# A nanobody against a cadherin domain of Fat 4

How can a protein grip a surface where polar and greasy groups lie side by side? This site, on a cadherin domain of human Protocadherin Fat 4, mixes charges, amides and hydrophobic side chains across strands and loops. Covering a hydrophobic group releases water favorably, but covering a polar one is costly unless the binder supplies a partner.

Our binder is a nanobody of 120 residues. Every structure and binding outcome here is computed, not measured.

Target: PPGDIFKSIVENIPIGTSVISVTAHDPDADINGQLSYTIIQQMPRGNHFTIDEVKGTIYTNAEIDREFANLFELTVKANDQAVPIETRRYALKNVTILVTDLNDNVPMF

Starting nanobody: QVQLQESGGGSVQAGGSLRLSCVASGSFSRYLGADWYRQAPGKQRELVAGIYILGGTNYGDFVKGRFTISRDNAKNTVYLQMDSLKPEDTAVYYCAAGPLDDDGEAYEYWGHGTQVTVSS

Predicted starting complex, target first:
């Protein structure tokens, strides 16, 4: 769907693998503003993914076991770095990561 | 502050059914995304099912089609319909919710749990 972010990964994917990069757009941010990215929620609960605070790239952070879950939903917060801190604004984006077995994510021959 | 209240637990015989509810109350502005976990004595907590903000669902592998998660966003309630219950399903079942506010902060909301007991 438009505006939603979906990515498929295989369950044997190594820890530390880049999954997808998110980019938030804040039309009110000044040209010198840098967005900071954090994952504020992962469901199912855990620490299966991390995000590069500067680049917005999501990486695997734990073993991904399809028997545990076949889908993760992450809530990513992008905030500006405005000064003073109390003027900072943010946006939230949800990302769905589907976990497949090897035969679903391998390029077809 | 947000509170989660589980209900619907109890005792049934094997093959029976129970319907669990998780109601979120308090001050919040987001649609409810929630997981159900269970923990039997001496065992690790395990994911039973989840339904998420974008509509995705999970089921633990042991569920094997016996349970169905659903939600009613107007009532801030997530349901777990449990059919074909087995003694192995005996556990305390917990509801956990994701962020429920638009303030952009991470929160951990857990219910107190509801006991499910399945006798042979």
């Amino acid at each position: 769907p438009p505006g939603d972010i979906f990515k498929s990964i295989v369950e044997n994917i190594p820890i530390g693998t880049s999954v997808i990069s998110v980019t938030a757009h804040d039309p009110d941010a000044d040209i010198n503003g840098q967005l900071s990215y954090t994952i504020i929620q992962q469901m199912p609960r855990g620490n299966h993914f991390t995000i590069d605070e500067v680049k917005g790239t999501i990486y695997t952070n734990a073993e991904i076991d399809r028997e545990f879950a076949n889908l993760f939903e992450l809530t990513v917060k992008a905030n500006d770095q405005a000064v003073p801190i109390e003027t900072r604004r943010y946006a939230l984006k949800n990302v769905t990561i589907l976990v497949t077995d090897l035969n679903d994510n391998v390029p077809m021959f | 502050q947000v509170q989660l209240q589980e209900s619907g637990g109890g005792s049934v015989q094997a093959g029976g059914s129970l319907r669990l509810s998780c109601v979120a109350s308090g001050s919040f502005s987001r649609y409810l995304g929630a997981d159900w976990y269970r923990q039997a004595p001496g065992k690790q907590r395990e994911l039973v099912a989840g339904i998420y903000i974008l509509g995705g669902t999970n089921y633990g592998d042991f569920v094997k089609g016996r349970f169905t998660i659903s939600r009613d966003n107007a009532k801030n309630t997530v349901y777990l319909q449990m059919d074909s219950l087995k003694p192995e399903d005996t556990a305390v079942y917990y509801c956990a919710a994701g962020p429920l506010d638009d303030d952009g902060e991470a929160y951990e909301y857990w219910g107190h749990g509801t006991q499910v007991t399945v006798s042979s």

Numbering runs sequentially along each chain, without an antibody scheme. Each step makes substitutions in the nanobody and is compared with the reference, the best design up to that point.

## The margins of the interface

Step 1, G98F/D101M, makes predicted binding weaker. In CDR3, Gly98 only grazes target Gln41, Met43 and Arg45, whereas Phe98 packs against them; position 101 has no steady contact either way. However, binder Tyr37 and Ala97 lose hydrogen bonds to target Arg45, and Pro99 leaves target Gln41. The ring may cost its neighbors more than it contributes.

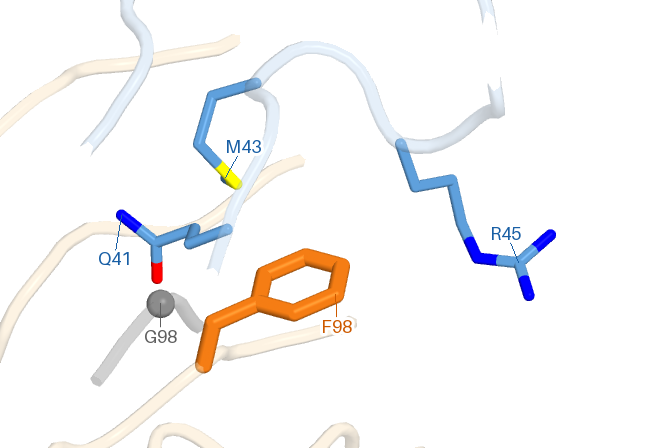
G98F beside target Gln41, Met43 and Arg45, with the old side chain gray, the new one orange and target residues blue. In every panel, a dashed line is a polar contact in that particular model; the text counts only contacts that most of the models share.

With A34V/G56S in step 2, predicted binding is far weaker. Ala34 in CDR1 brushes target Met43, and Gly56 in CDR2 brushes target Leu71. The variant has no reliable docking pose, so lack of room for larger side chains is only an inference.

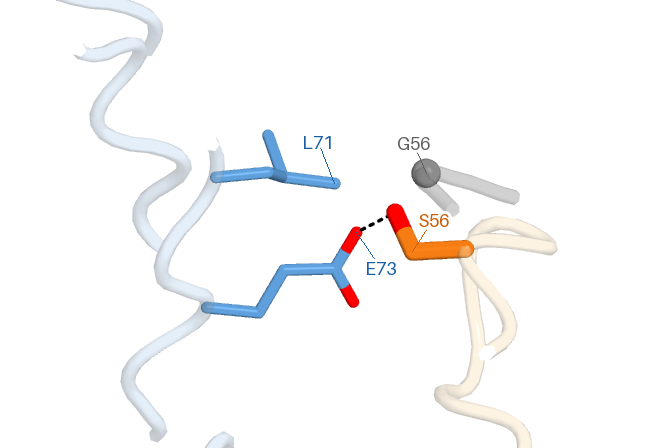
G56S with target Leu71 and Glu73.

Step 3 tries G56L/D103N, and predicted binding is much weaker. Again no dependable pose emerges. Asp103 bonds to target Tyr90 through its backbone, which asparagine could also do. Suspicion therefore falls on replacing Gly56, whose flexibility may suit a tight turn.

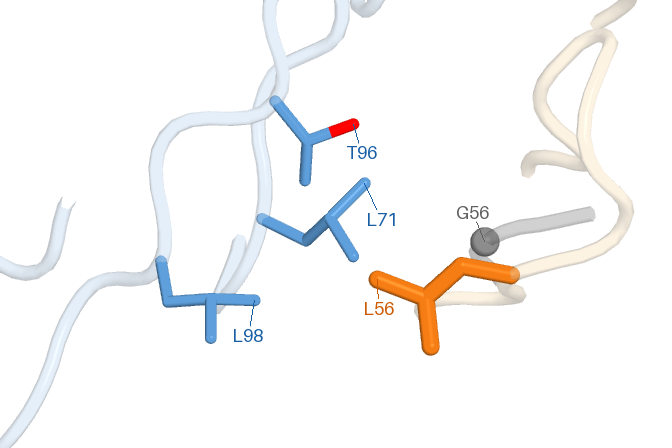
G56L laid onto the earlier design's pose, with target Leu71, Thr96 and Leu98.

## The CDR2 backbone and the CDR3 salt bridges

Predicted binding is stronger in step 4, with I53F/E108D. Phe53 keeps the backbone hydrogen bond to target Glu73 but moves its packing from Glu73 to target Asn94. The shorter Asp108 retains the salt bridge to target Arg45. Binder Arg30, Leu32 and Leu100 gain packing on target Leu92, Gln41 and Ile40, respectively, while Leu54, Pro99 and Asp103 give up contacts. The interface may settle more favorably overall, though neither substitution can be credited alone. This becomes the reference.

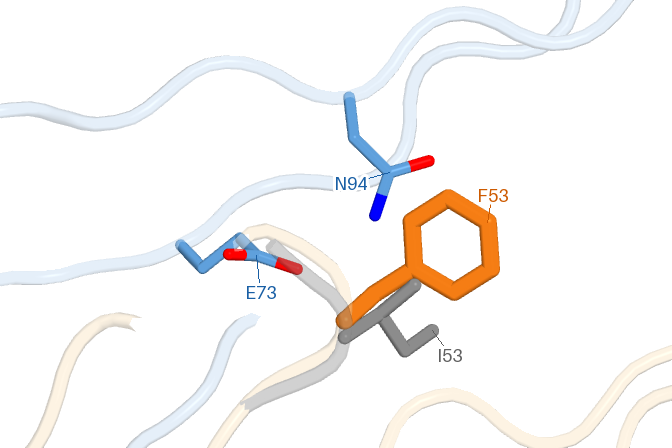
I53F with target Glu73 and Asn94.

Step 5, G98F/E105D, gives far weaker predicted binding. Phe98 again covers target Gln41, Met43 and Arg45, and Asp105 preserves the salt bridge to target Lys77. But binder Ala97 loses its backbone bond to target Arg45, as in step 1, and the packing of Arg30 and Leu100 disappears. This CDR3 seems to accommodate the ring poorly.

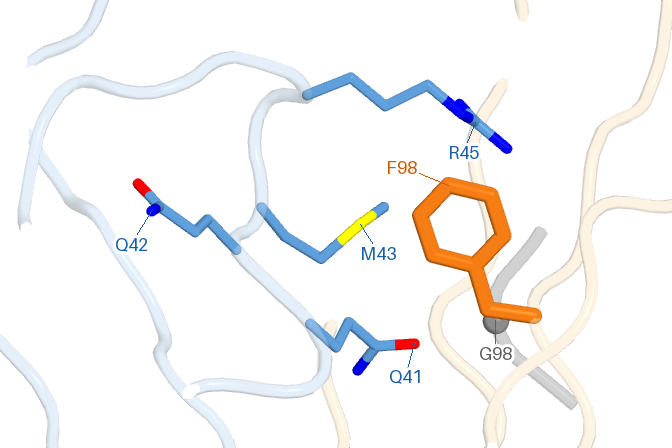
G98F with target Gln41, Gln42, Met43 and Arg45.

G56Y/N58E, in step 6, leaves predicted binding far weaker, with no trustworthy pose. In the reference, binder Asn58 packs on target Ala69 and Leu71 and hydrogen-bonds to the backbone of target Asn70 and Leu71. An amide can both donate and accept hydrogen bonds; a glutamate carboxylate only accepts. Bulk at 56 could also contribute.

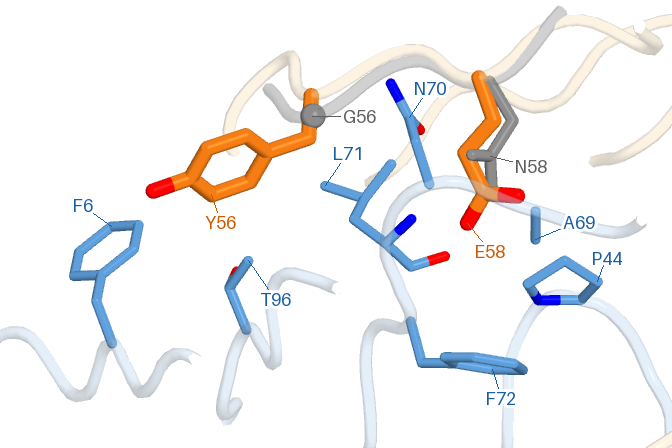
G56Y/N58E laid onto the earlier design's pose, with target Phe6, Pro44, Ala69, Asn70, Leu71, Phe72 and Thr96.

Step 7 introduces P99F/E105D, and predicted binding is stronger. Position 99 makes no steady target contact before or after, and Asp105 still pairs with target Lys77. Binder Asp108 gains a hydrogen bond to target Gln41, while Arg30, Leu100 and Asp102 lose contacts. These changes do not clearly explain the gain, though removing proline's constraint may let CDR3 relax. Since E105D also appears in step 5, its companion evidently matters. Both substitutions carry forward.

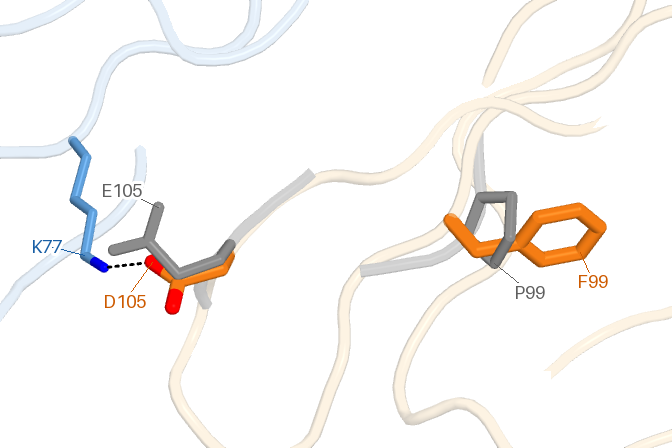
P99F/E105D with target Lys77.

## The target loop around Asn70

In step 8, N58E/D103Y makes predicted binding much weaker. Glu58 packs on target Pro44, abandoning the asparagine's contacts with target Ala69, Asn70 and Leu71. Position 103 trades a backbone bond to target Lys77 for tyrosine packing on target Glu86. Binder Asp35 and Tyr37 gain contacts, but Leu54 lets go of target Glu73, suggesting that CDR2 is displaced.

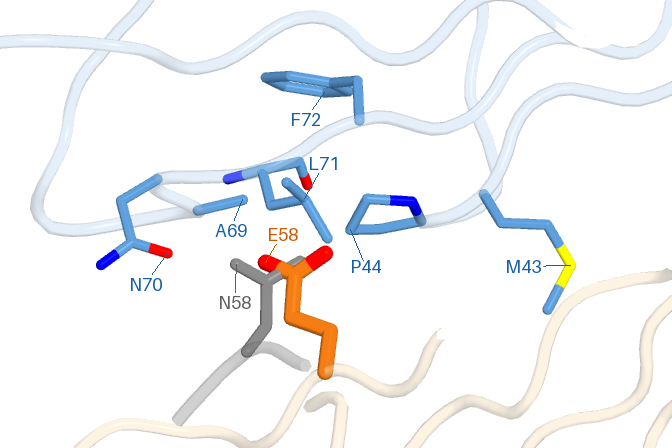
N58E with target Met43, Pro44, Ala69, Asn70, Leu71 and Phe72.

Predicted binding is also far weaker for N58E/D108E in step 9. No convincing pose remains. Glutamate at 108 forms the salt bridge to target Arg45 in the starting design, so losing the amide of Asn58 is the likelier cause.

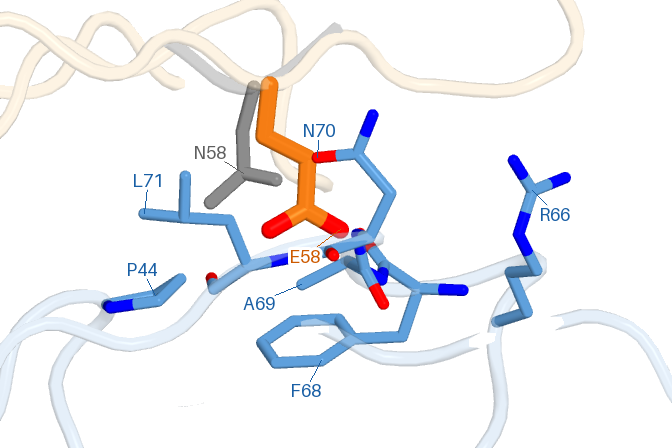
N58E laid onto the earlier design's pose, with target Pro44, Arg66, Phe68, Ala69, Asn70 and Leu71.

## The target stretch from Ile40 to Arg45

Step 10 brings D35Y/G98V and far weaker predicted binding. Binder Asp35 lightly touches target Met43, Pro44 and Arg45, and Gly98 skims target Gln41 and Met43. The model cannot place the variant confidently. Enlarging both may crowd this patch, and tyrosine also removes a negative charge near the arginine.

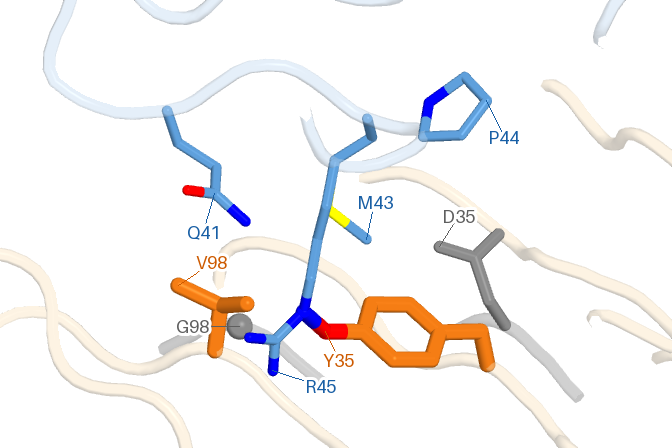
D35Y/G98V with target Gln41, Met43, Pro44 and Arg45.

Step 11 applies G98F/D101M to the current reference, and predicted binding is stronger. Phe98 packs on target Gln41, Met43 and Arg45, while Met101, like the aspartate, has no steady contact. Binder Leu100, Ala106 and Trp110 gain packing on target Leu92, Gln41 and Arg45, respectively. Leu32 and Asp108 release target Gln41, and Gly104 releases target Tyr90.

This pair weakens predicted binding in step 1, so its effect depends on background. Both earlier Phe98 variants have Pro99, and replacing that proline may let the loop accommodate the ring, though other positions differ too. This design is the new reference.

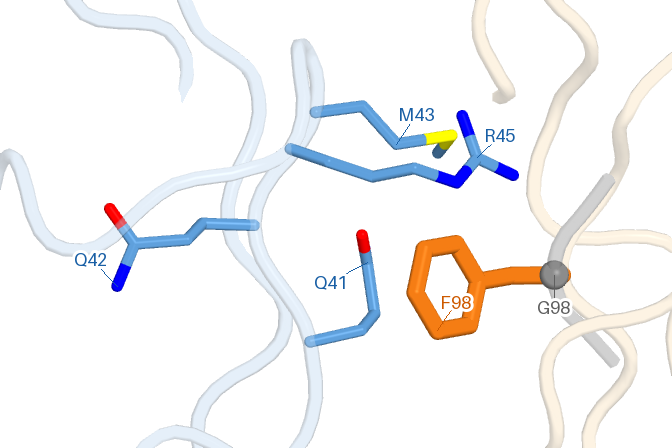
G98F with target Gln41, Gln42, Met43 and Arg45.

With D102N/A106P in step 12, predicted binding becomes far weaker. Pro106 packs on target Ile40 and Gln41 just as alanine does, and position 102 loses only a glancing touch on target Tyr90. The contacts do not account for so large an effect; proline may strain the loop.

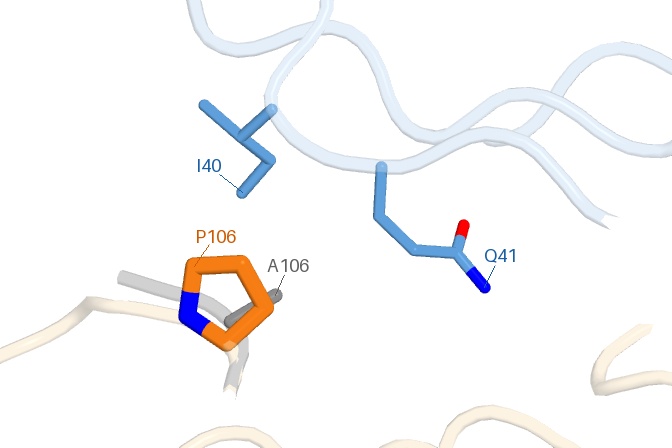
A106P with target Ile40 and Gln41.

## CDR2 across Leu71 and Glu73

Step 13, Y52L/L54T, yields much weaker predicted binding and no credible pose. In the reference, binder Tyr52 spans target Met43, Leu71 and Glu73, while Leu54 packs on target Asp4, Glu73 and Asn94. Smaller side chains probably cannot cover the same surface.

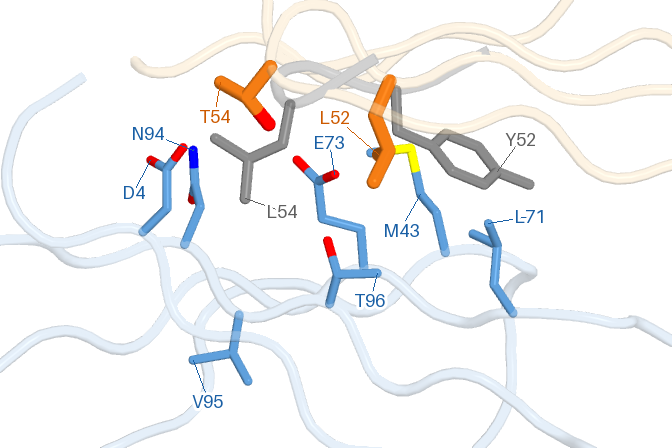
Y52L/L54T laid onto the earlier design's pose, with target Asp4, Met43, Leu71, Glu73, Asn94, Val95 and Thr96.

For F53R/N58E in step 14, predicted binding is far weaker, and the docking is uncertain. Arginine might seem suited to target Glu73, but Phe53 bonds to that residue through its backbone. Any benefit of the charge could be masked by N58E, which accompanies a large predicted loss wherever it appears.

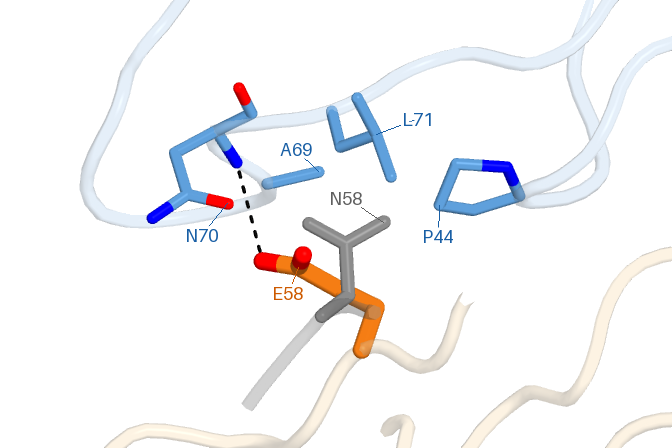
N58E with target Pro44, Ala69, Asn70 and Leu71.

## Around Arg45, Lys77 and Leu71

Step 15 makes D35Y/F98T; predicted binding is far weaker, without a reliable pose. In the reference, binder Asp35 now forms a salt bridge with target Arg45, against which Phe98 also packs. The pair removes both a countercharge and a broad ring, and either loss could matter.

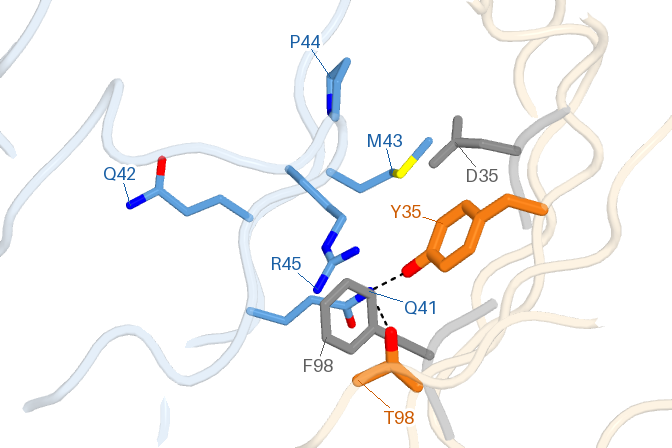
D35Y/F98T with target Gln41, Gln42, Met43, Pro44 and Arg45.

F98G/G104D gives weaker predicted binding in step 16. Gly98 merely grazes target Gln41 and Met43. Asp104 keeps the backbone bond to target Lys77 and adds packing and a hydrogen bond with target Tyr90. Binder Leu32 and Asp108 regain target Gln41 as Ala106 loses it, and Tyr52 reaches target Pro44. These gains apparently fail to replace the ring, although G104D may carry its own cost.

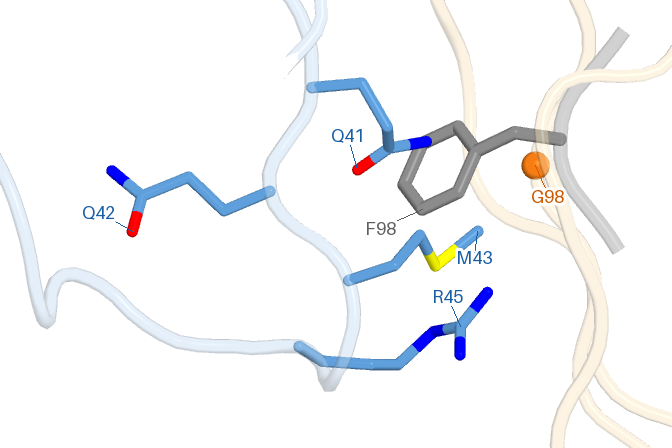
F98G with target Gln41, Gln42, Met43 and Arg45.

In step 17, L54N/D105A, predicted binding is much weaker. Asn54 adds a hydrogen bond to target Glu73 but loses leucine's packing on target Asp4 and Asn94. Ala105 cannot form the salt bridge to target Lys77. An extra hydrogen bond, which must compete with water, is probably poor compensation.

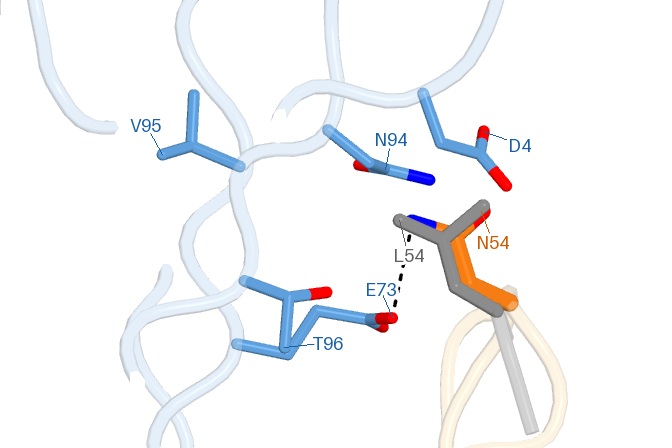
L54N with target Asp4, Glu73, Asn94, Val95 and Thr96.

Predicted binding is far weaker with D35T/Y59F in step 18. Thr35 scarcely reaches target Arg45, and the salt bridge is gone. Position 59 has no steady target contact with either ring, which points toward the lost charge, though an effect within the nanobody remains possible.

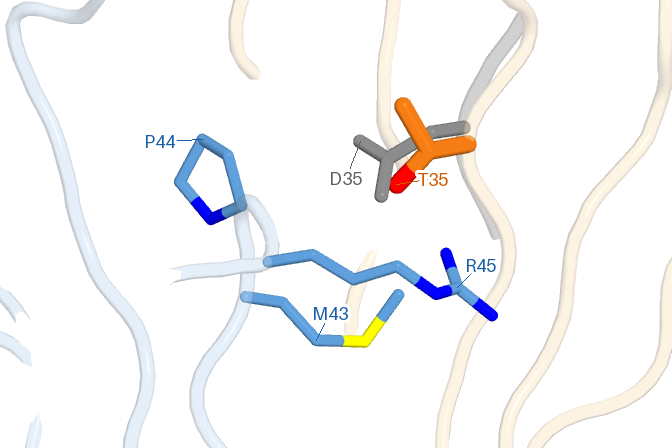
D35T with target Met43, Pro44 and Arg45.

Step 19, A34T/N58G, makes predicted binding far weaker. Thr34, like alanine, just brushes target Met43. Gly58 keeps only a faint contact with target Leu71, losing the asparagine's packing and hydrogen bonds, although binder Tyr37 gains a bond to the backbone of target Arg45. Because glycine adds no charge, the missing amide offers an explanation shared with N58E.

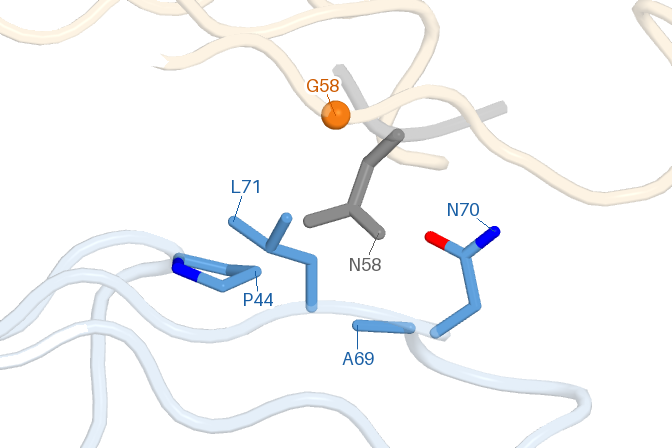
N58G with target Pro44, Ala69, Asn70 and Leu71.

## The interface as a whole

The best design overall comes from step 11 and carries I53F/G98F/P99F/D101M/E105D/E108D. Its modelled interface is confident, and its predicted binding is far stronger than that of the start.

Final nanobody: QVQLQESGGGSVQAGGSLRLSCVASGSFSRYLGADWYRQAPGKQRELVAGIYFLGGTNYGDFVKGRFTISRDNAKNTVYLQMDSLKPEDTAVYYCAAFFLMDDGDAYDYWGHGTQVTVSS

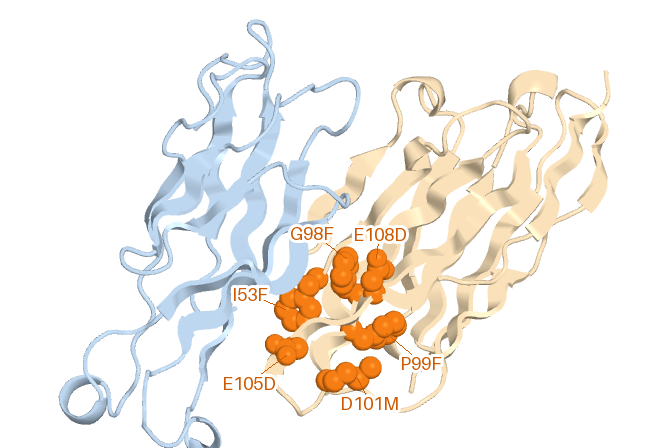
The whole final complex, target pale blue and binder pale orange, with side chains that differ from the start as orange spheres.

Because substitutions come in pairs, preferences at single positions remain inferences. Around target Arg45, the predictions favor acidic side chains at binder positions 35 and 108, with aromatic packing from framework Tyr37 and Trp110. Phe98 covers this arginine along with target Gln41 and Met43, but is favored only in the background that includes Phe99. Target Lys77 calls for an acid at binder position 105. Binder Leu47, Leu100 and Ala106 add nonpolar packing on target Pro44, Leu92 and Ile40, respectively.

In CDR2, the predictions favor a broad aromatic at 52 and leucine at 54, with the backbone of 53 and 54 bonded to target Glu73. Position 58 is best served by asparagine, whose amide meets the backbone of target Asn70 and Leu71.

They argue against enlarging binder Ala34 or Gly56, replacing Asn58 with glutamate or glycine, shrinking Tyr52 and Leu54, removing the acids at 35 and 105, and introducing D102N/A106P. Above all, they favor added packing only where the surrounding loop can accommodate it.